The target is a phytanoyl-CoA dioxygenase from a Gammaproteobacteria bacterium.

Target sequence: MTVRDIRSVEVFGLPMWEIELPEMHAHNDAIIALFAGMIDSGEIKANAHGFGYQTPSTLMDQSVFPQTYFRDVLGEFFVETCRQILMHSPVEVGFPVEWNNTLTLGWALIQTSDNLGEQPWHAHVPATLSGCYYVSTCGREDQGNFEFMNPTAENYFQPAQGQLTPKAGNMIIFPSFLRHRPGPSPEATQTRISLCLDSYWTPSVAKAADT

Starting design, a 94-residue helical minibinder: MTRAEIRAILRILHKQLEIALGGRDDVPSDDELEDAFDDFEDEYGDEYDDDELLAAFLRSLREEAEELDDEEAKHHYDNIIGTVAIHNNIALER

This is the structural model for those sequences.
Amino acid sequence: MTVRDIRSVEVFGLPMWEIELPEMHAHNDAIIALFAGMIDSGEIKANAHGFGYQTPSTLMDQSVFPQTYFRDVLGEFFVETCRQILMHSPVEVGFPVEWNNTLTLGWALIQTSDNLGEQPWHAHVPATLSGCYYVSTCGREDQGNFEFMNPTAENYFQPAQGQLTPKAGNMIIFPSFLRHRPGPSPEATQTRISLCLDSYWTPSVAKAADT
Amino acid sequence: MTRAEIRAILRILHKQLEIALGGRDDVPSDDELEDAFDDFEDEYGDEYDDDELLAAFLRSLREEAEELDDEEAKHHYDNIIGTVAIHNNIALER
């Protein structure tokens, strides 16, 4: 029997990013109280499809949410981080590219013990990069994770799904076309709150800086 | 849903239409969308609960967009209105 020299090469990876956001940590308890109060008063409605409570995508609009840390801390961090991600993209275009943020949206997704429906698999096309900042987790490491689908066709060489365990105070950033969901958490010990974000970007040819 | 929330959603709708269809003079401004919503409320407000009124308005915009001559514009309006509704917890299907 002849032993062949077999070399493996990995081709194409899809990136995701996990980042601590300590500048938001001081606000987490206030955010928990804010949304608990808004649910109690009926200002936030249950999701029409039964998977918890959801705000409109107006979190970054200070005429709706006057708490400045949503736009000025969370939103600014997300936009600048996404800009850095795009500037270091491995896609070669042959000339310098400037990335312009044309829109950034935010909303809250709140999973309480009295509304434990399951969110469907979804993506955020046509946004460019999406994020999820965790104010709180469901209190279990084996439930309520960030679940995502393998974007390739079903095959024998790769898992069909993956997951990441969220941590309060962290943000996960991912390409907006990635199908994902918050995993079910039927044994949650606390309310799960995520602040979700979409950013829209267009490339342009970079100009020389004026002197 | 508050007036401030509706106005913010209409600004999002305008911005997404502007991104997709920029340069067309038939893309409404956020002020024009707000005025159109006010007119819709004046005519149809008695037929819908307050929570359903924005959904009905978005459905009417989608129907009006079907009359556009430009097939790419029709597709963009349909997709964007649907996406805005989903992202804002608005059920467009009855």

The site on the target combines strand residues Leu103, Leu105, Trp107, Asp198 and Tyr200 with loop residues from the stretches Lys45 to His49, Gln54 to Val64 and Gln119 to Ala127. All structures and binding outcomes here are computed, with no experiment behind them. Each design is made from the best one so far, called the reference. The first reference is the starting design, which cannot be placed on the target with confidence.

Consider isoleucine 12 to leucine, in binder helix 1. Relative to the reference, predicted affinity is lowered. The substitution moves a side-chain branch without changing size, but neither design has a reliable placement, so contacts cannot explain the loss. Ile12 stays.

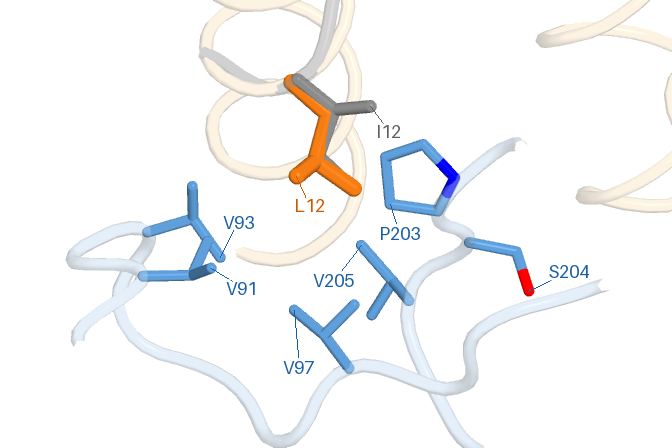
Isoleucine 12 to leucine, with the old binder laid onto the new pose, the old side chain gray, the new one orange and target residues, including Val91, Val93 and Pro203, blue. Each close-up shows one of several predicted models, with close polar atoms joined by dashes; the description keeps to bonds found in a majority of the models.

Within binder helix 4, changing histidine 76 to glutamine, isoleucine 80 to valine and histidine 87 to asparagine increases predicted affinity. A defined complex now appears. Asn87 hydrogen bonds to target His124 and Asp198, rests against Trp107 and bonds to Gln54 through its own backbone. Val80 sits on target Pro126, while Gln76 only grazes Val125. Asn87 looks the most involved, but the three substitutions arrive together and none can be credited alone. All carry forward into the new reference.

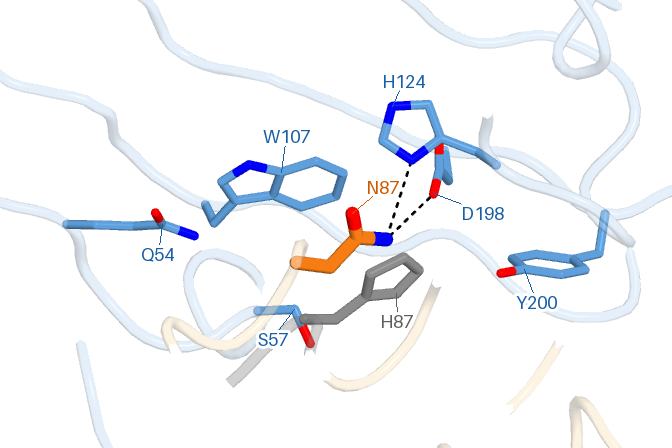
Histidine 87 to asparagine, with target Gln54, Trp107, His124 and Asp198.

Once asparagine 89 is changed to isoleucine, in the loop after helix 4, the binder is predicted to hold the target more loosely. Asn89 hydrogen bonds to the target backbone at Ala46, Ala48 and Gln54 and lies against Asn47. A hydrocarbon side chain cannot make such bonds, which may be why this design has no dependable placement. The reference stands.

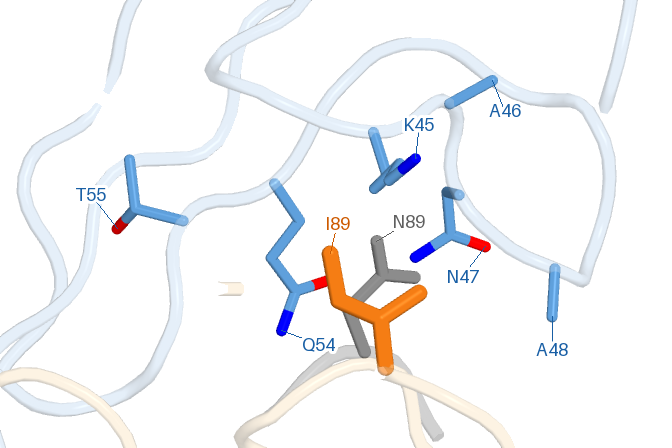
Asparagine 89 to isoleucine, with target Ala46, Asn47, Ala48 and Gln54.

If you change binder asparagine 89 to leucine, predicted binding goes down sharply. Leucine is close to asparagine in shape, yet the complex again becomes uncertain. This suggests that the target loop needs the amide's polarity as well as its shape. Asn89 is kept.

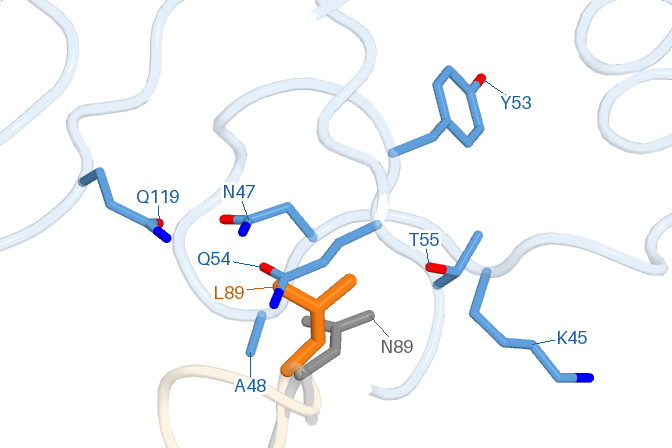
Asparagine 89 to leucine, laid onto the earlier design's pose beside target Asn47, Ala48 and Gln54.

Consider asparagine 88 to tyrosine, at the end of binder helix 4. Expected affinity falls far below that of the reference. Asn88 fits against target Pro56 and Ser57, hydrogen bonding to both the backbone and the side chain of the serine. With tyrosine, no clear binding mode emerges, plausibly because the ring is too large for this close polar fit. The substitution is dropped.

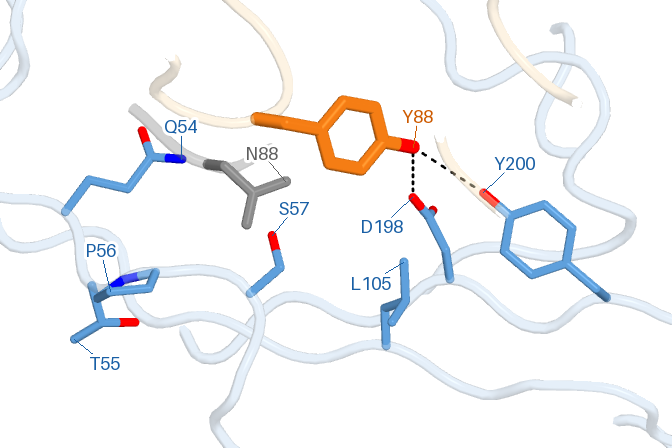
Asparagine 88 to tyrosine, with target Pro56 and Ser57.

Within binder helix 1, the glutamine 16 to tryptophan substitution greatly increases predicted affinity. Gln16 touches target Pro126 and Tyr200 and hydrogen bonds to the latter. Trp16 gives up that bond but keeps both neighbours and also reaches target Leu103, Leu105 and Ala127. Covering this largely hydrophobic patch with a broad indole ring probably outweighs the lost bond. This design becomes the reference.

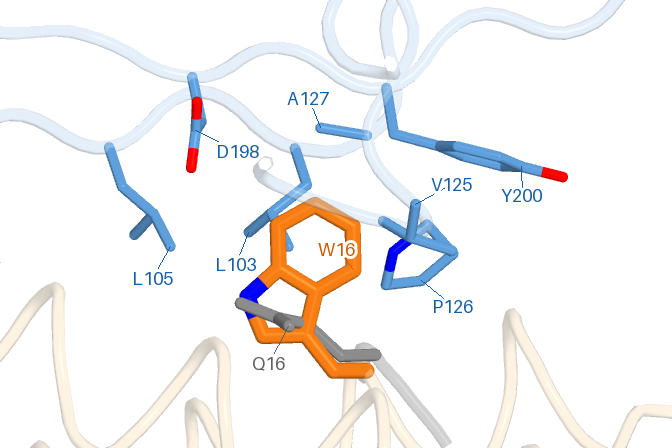
Glutamine 16 to tryptophan, with target Leu103, Leu105, Pro126 and Tyr200.

Once asparagine 88 is changed to aspartate, the binder is expected to bind about as before. Asp88 keeps the packing against target Pro56 and Ser57 and the hydrogen bonds to the serine. Similar size and an oxygen that accepts hydrogen bonds appear sufficient, despite the added charge. With no clear gain, the reference retains Asn88.

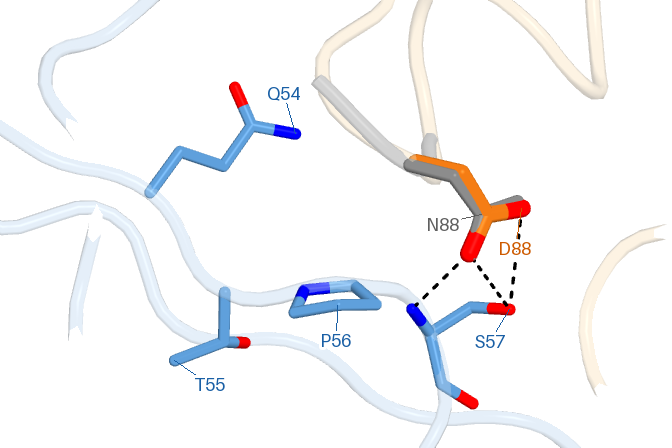
Asparagine 88 to aspartate, with target Pro56 and Ser57.

If you change binder asparagine 89 to tyrosine, computed binding drops steeply. The binder's position on the target becomes unclear. Tyrosine can hydrogen bond, but its hydroxyl sits at the far end of a rigid ring, probably poorly placed for the backbone of target Ala46, Ala48 and Gln54. The reference is unchanged.

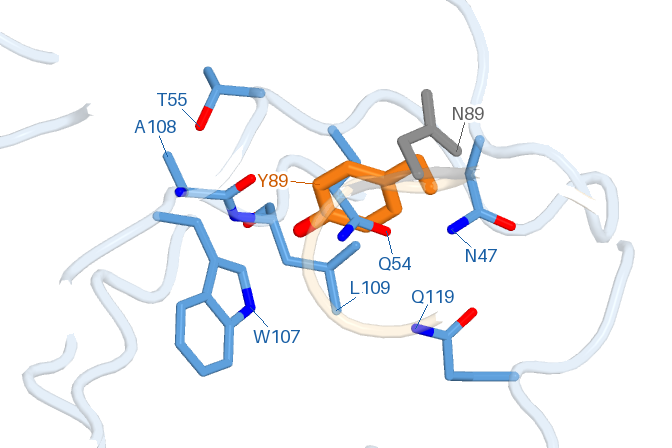
Asparagine 89 to tyrosine, laid onto the earlier design's pose beside target Asn47, Gln54 and Trp107.

Consider asparagine 89 to valine in the binder. Relative to the reference, predicted affinity is greatly lowered. Valine is compact, yet it too yields no trustworthy complex, so bulk alone is an unlikely explanation at this position. Every replacement removes the amide facing the target backbone, the likeliest common cause. Asn89 remains.

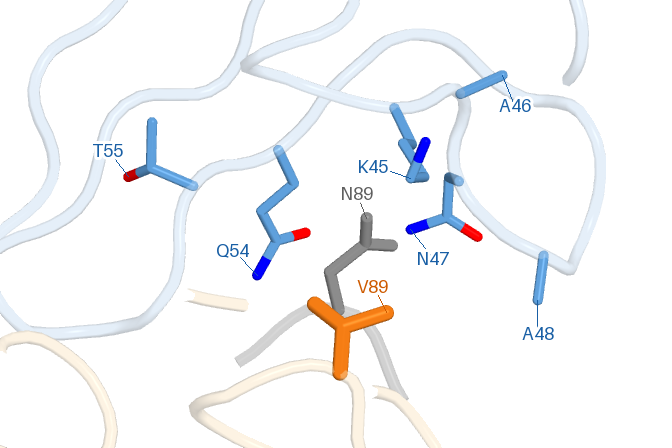
Asparagine 89 to valine, with target Ala46, Asn47, Ala48 and Gln54.

Within the binder, combining isoleucine 6 to valine, tryptophan 16 to glutamine and glutamate 47 to aspartate strongly decreases modelled affinity. Positions 6, in helix 1, and 47, in helix 2, make no consistent target contact before or after. Gln16 recovers its hydrogen bond to target Tyr200 but loses tryptophan's contacts with Leu103, Leu105, Pro126 and Ala127. Given the earlier single substitution at position 16, this reversal probably accounts for much of the loss. None of the three is kept.

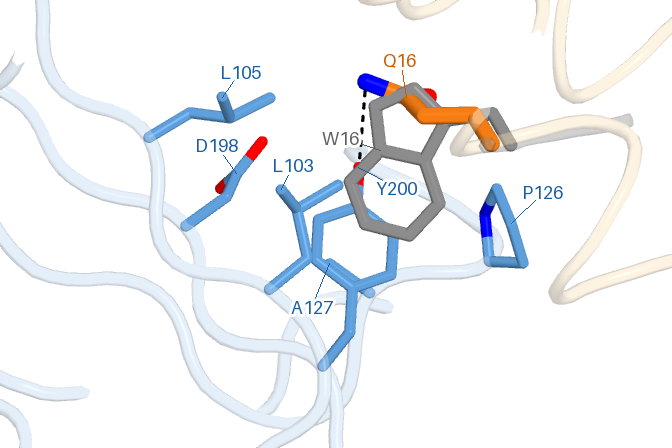
Tryptophan 16 to glutamine, with target Leu103, Leu105, Pro126 and Tyr200.

Once threonine 83 is changed to tyrosine, in helix 4, the binder is predicted to bind far more loosely. Thr83 lies against target His124 and hydrogen bonds to the backbone of Val125. Tyr83 trades that bond for one to target Asp198 and touches His124 and Pro126. Elsewhere, binder Glu5 and Ala8 gain contact with target Val64 and Thr58 respectively, and binder Arg11 forms a salt bridge with target Asp61. However, binder Ala20 and Val80 leave target Pro126, and binder Asn79 leaves target Val125. The ring seems to lever the binder off this loop, and the design is set aside.

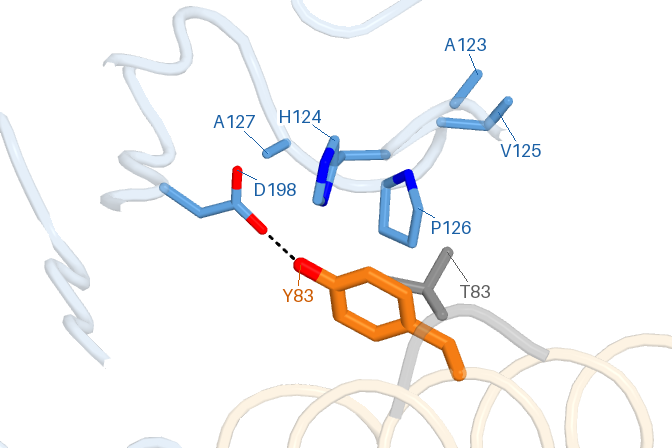
Threonine 83 to tyrosine, with target His124, Val125, Pro126 and Asp198.

If you change binder threonine 83 to phenylalanine, expected binding goes down by a wide margin. No reliable arrangement is found for the complex. Both aromatic substitutions suggest that the space beside target His124 and Val125 suits a small side chain able to bond to the backbone. Thr83 stays.

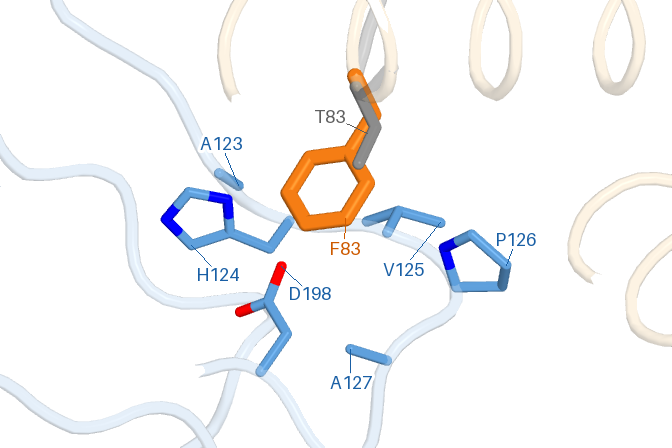
Threonine 83 to phenylalanine, laid onto the earlier design's pose beside target His124, Val125 and Pro126.

Consider alanine 8 to glycine, isoleucine 19 to leucine and asparagine 88 to leucine together. The binder's predicted affinity is much lower. In helix 1 of the reference, Ala8 brushes target Thr58, and Ile19 meets target Leu103, Pro126 and Tyr200. The new design cannot be placed with confidence. Leu88 lacks the polar group to bond with target Ser57, glycine may loosen the helix, and Leu19 may fit differently, but these effects cannot be separated. All three are discarded.

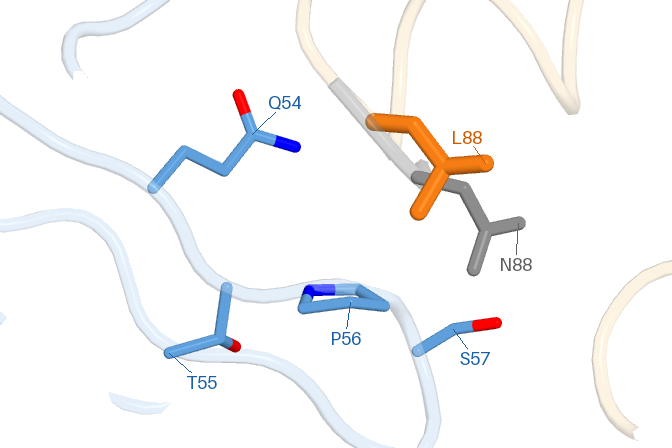
Asparagine 88 to leucine, laid onto the earlier design's pose beside target Pro56 and Ser57.

Within binder helix 1, the alanine 8 to arginine substitution greatly increases computed affinity. Where alanine hardly reaches target Thr58, Arg8 lies against both Thr58 and Val64. Binder Trp16 also gains contact with target Asp198. No salt bridge is modelled for Arg8, so the benefit may come from its length more than its charge. This design becomes the reference.

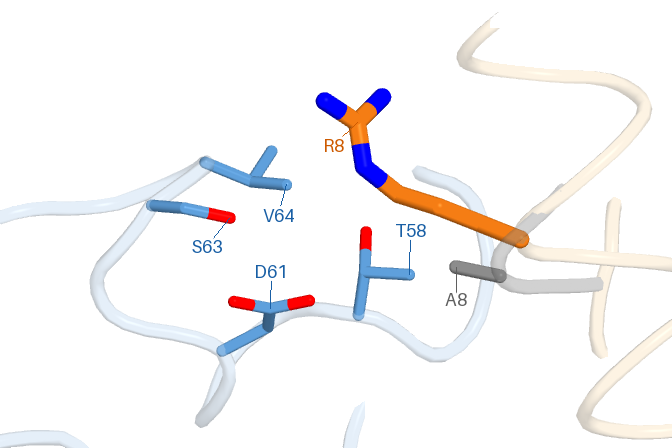
Alanine 8 to arginine, with target Thr58, Asp61, Ser63 and Val64.

Once arginine 8 to tyrosine, isoleucine 19 to glutamine and asparagine 87 to isoleucine are in place, the binder is expected to hold the target much more loosely. Tyr8 touches target Ser57 and Thr58 and bonds to the serine's backbone, but misses Val64. Gln19 keeps target Tyr200 while losing Leu103 and Pro126. Ile87 retains the backbone bond to target Gln54 and touches Ser57 and Trp107, but forfeits the bonds to His124 and Asp198. Binder Asn88 also loses its packing against target Ser57. A new salt bridge from binder Asp51 to target Lys45 and a bond from binder Asn89 to the backbone of target Gln54 apparently fail to compensate. No single substitution can be blamed, and the reference stands.

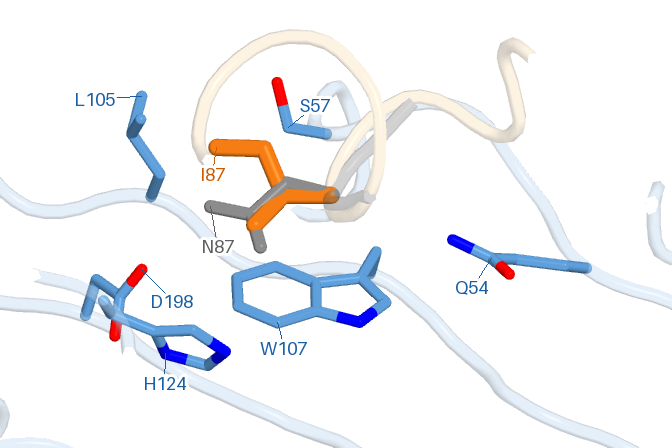
Asparagine 87 to isoleucine, with target Ser57, Trp107, His124 and Asp198.

The best design overall carries alanine 8 to arginine, glutamine 16 to tryptophan, histidine 76 to glutamine, isoleucine 80 to valine and histidine 87 to asparagine. It is predicted to bind far better than the start, with a confidently modelled interface.

Final sequence: MTRAEIRRILRILHKWLEIALGGRDDVPSDDELEDAFDDFEDEYGDEYDDDELLAAFLRSLREEAEELDDEEAKHQYDNVIGTVAINNNIALER

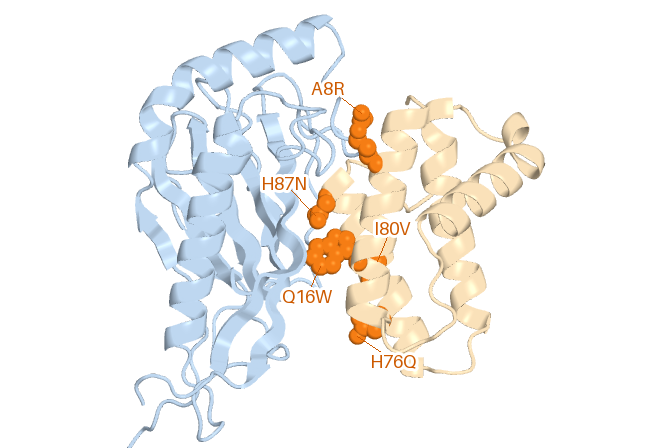
The whole final complex, with the target pale blue, the binder pale orange and side chains that differ from the start as orange spheres.

The predictions favor a binder that packs broadly through helix 1 and hydrogen bonds through helix 4 and the following loop. On helix 1, they favor tryptophan at 16 over the target patch around Leu103, Leu105, Pro126 and Tyr200, flanked by hydrophobic binder residues Ile12 and Ile19. A long arginine at 8 reaches target Thr58 and Val64, while binder Arg11 pairs with target Asp61.

Along helix 4 and the loop, they favor compact side chains: valine at 80 against target Pro126, threonine at 83 for the Val125 backbone, asparagine at 87 for His124 and Asp198, asparagine or aspartate at 88 for Ser57, and asparagine at 89 for the Ala46 and Ala48 backbone. The preferences at 19, 80 and 87 are less certain, since these positions change only in combination with others. The predictions argue against glutamine at 16, aromatic rings at 83, 88 or 89, and replacing the short polar residues at 87 to 89 with hydrophobic ones.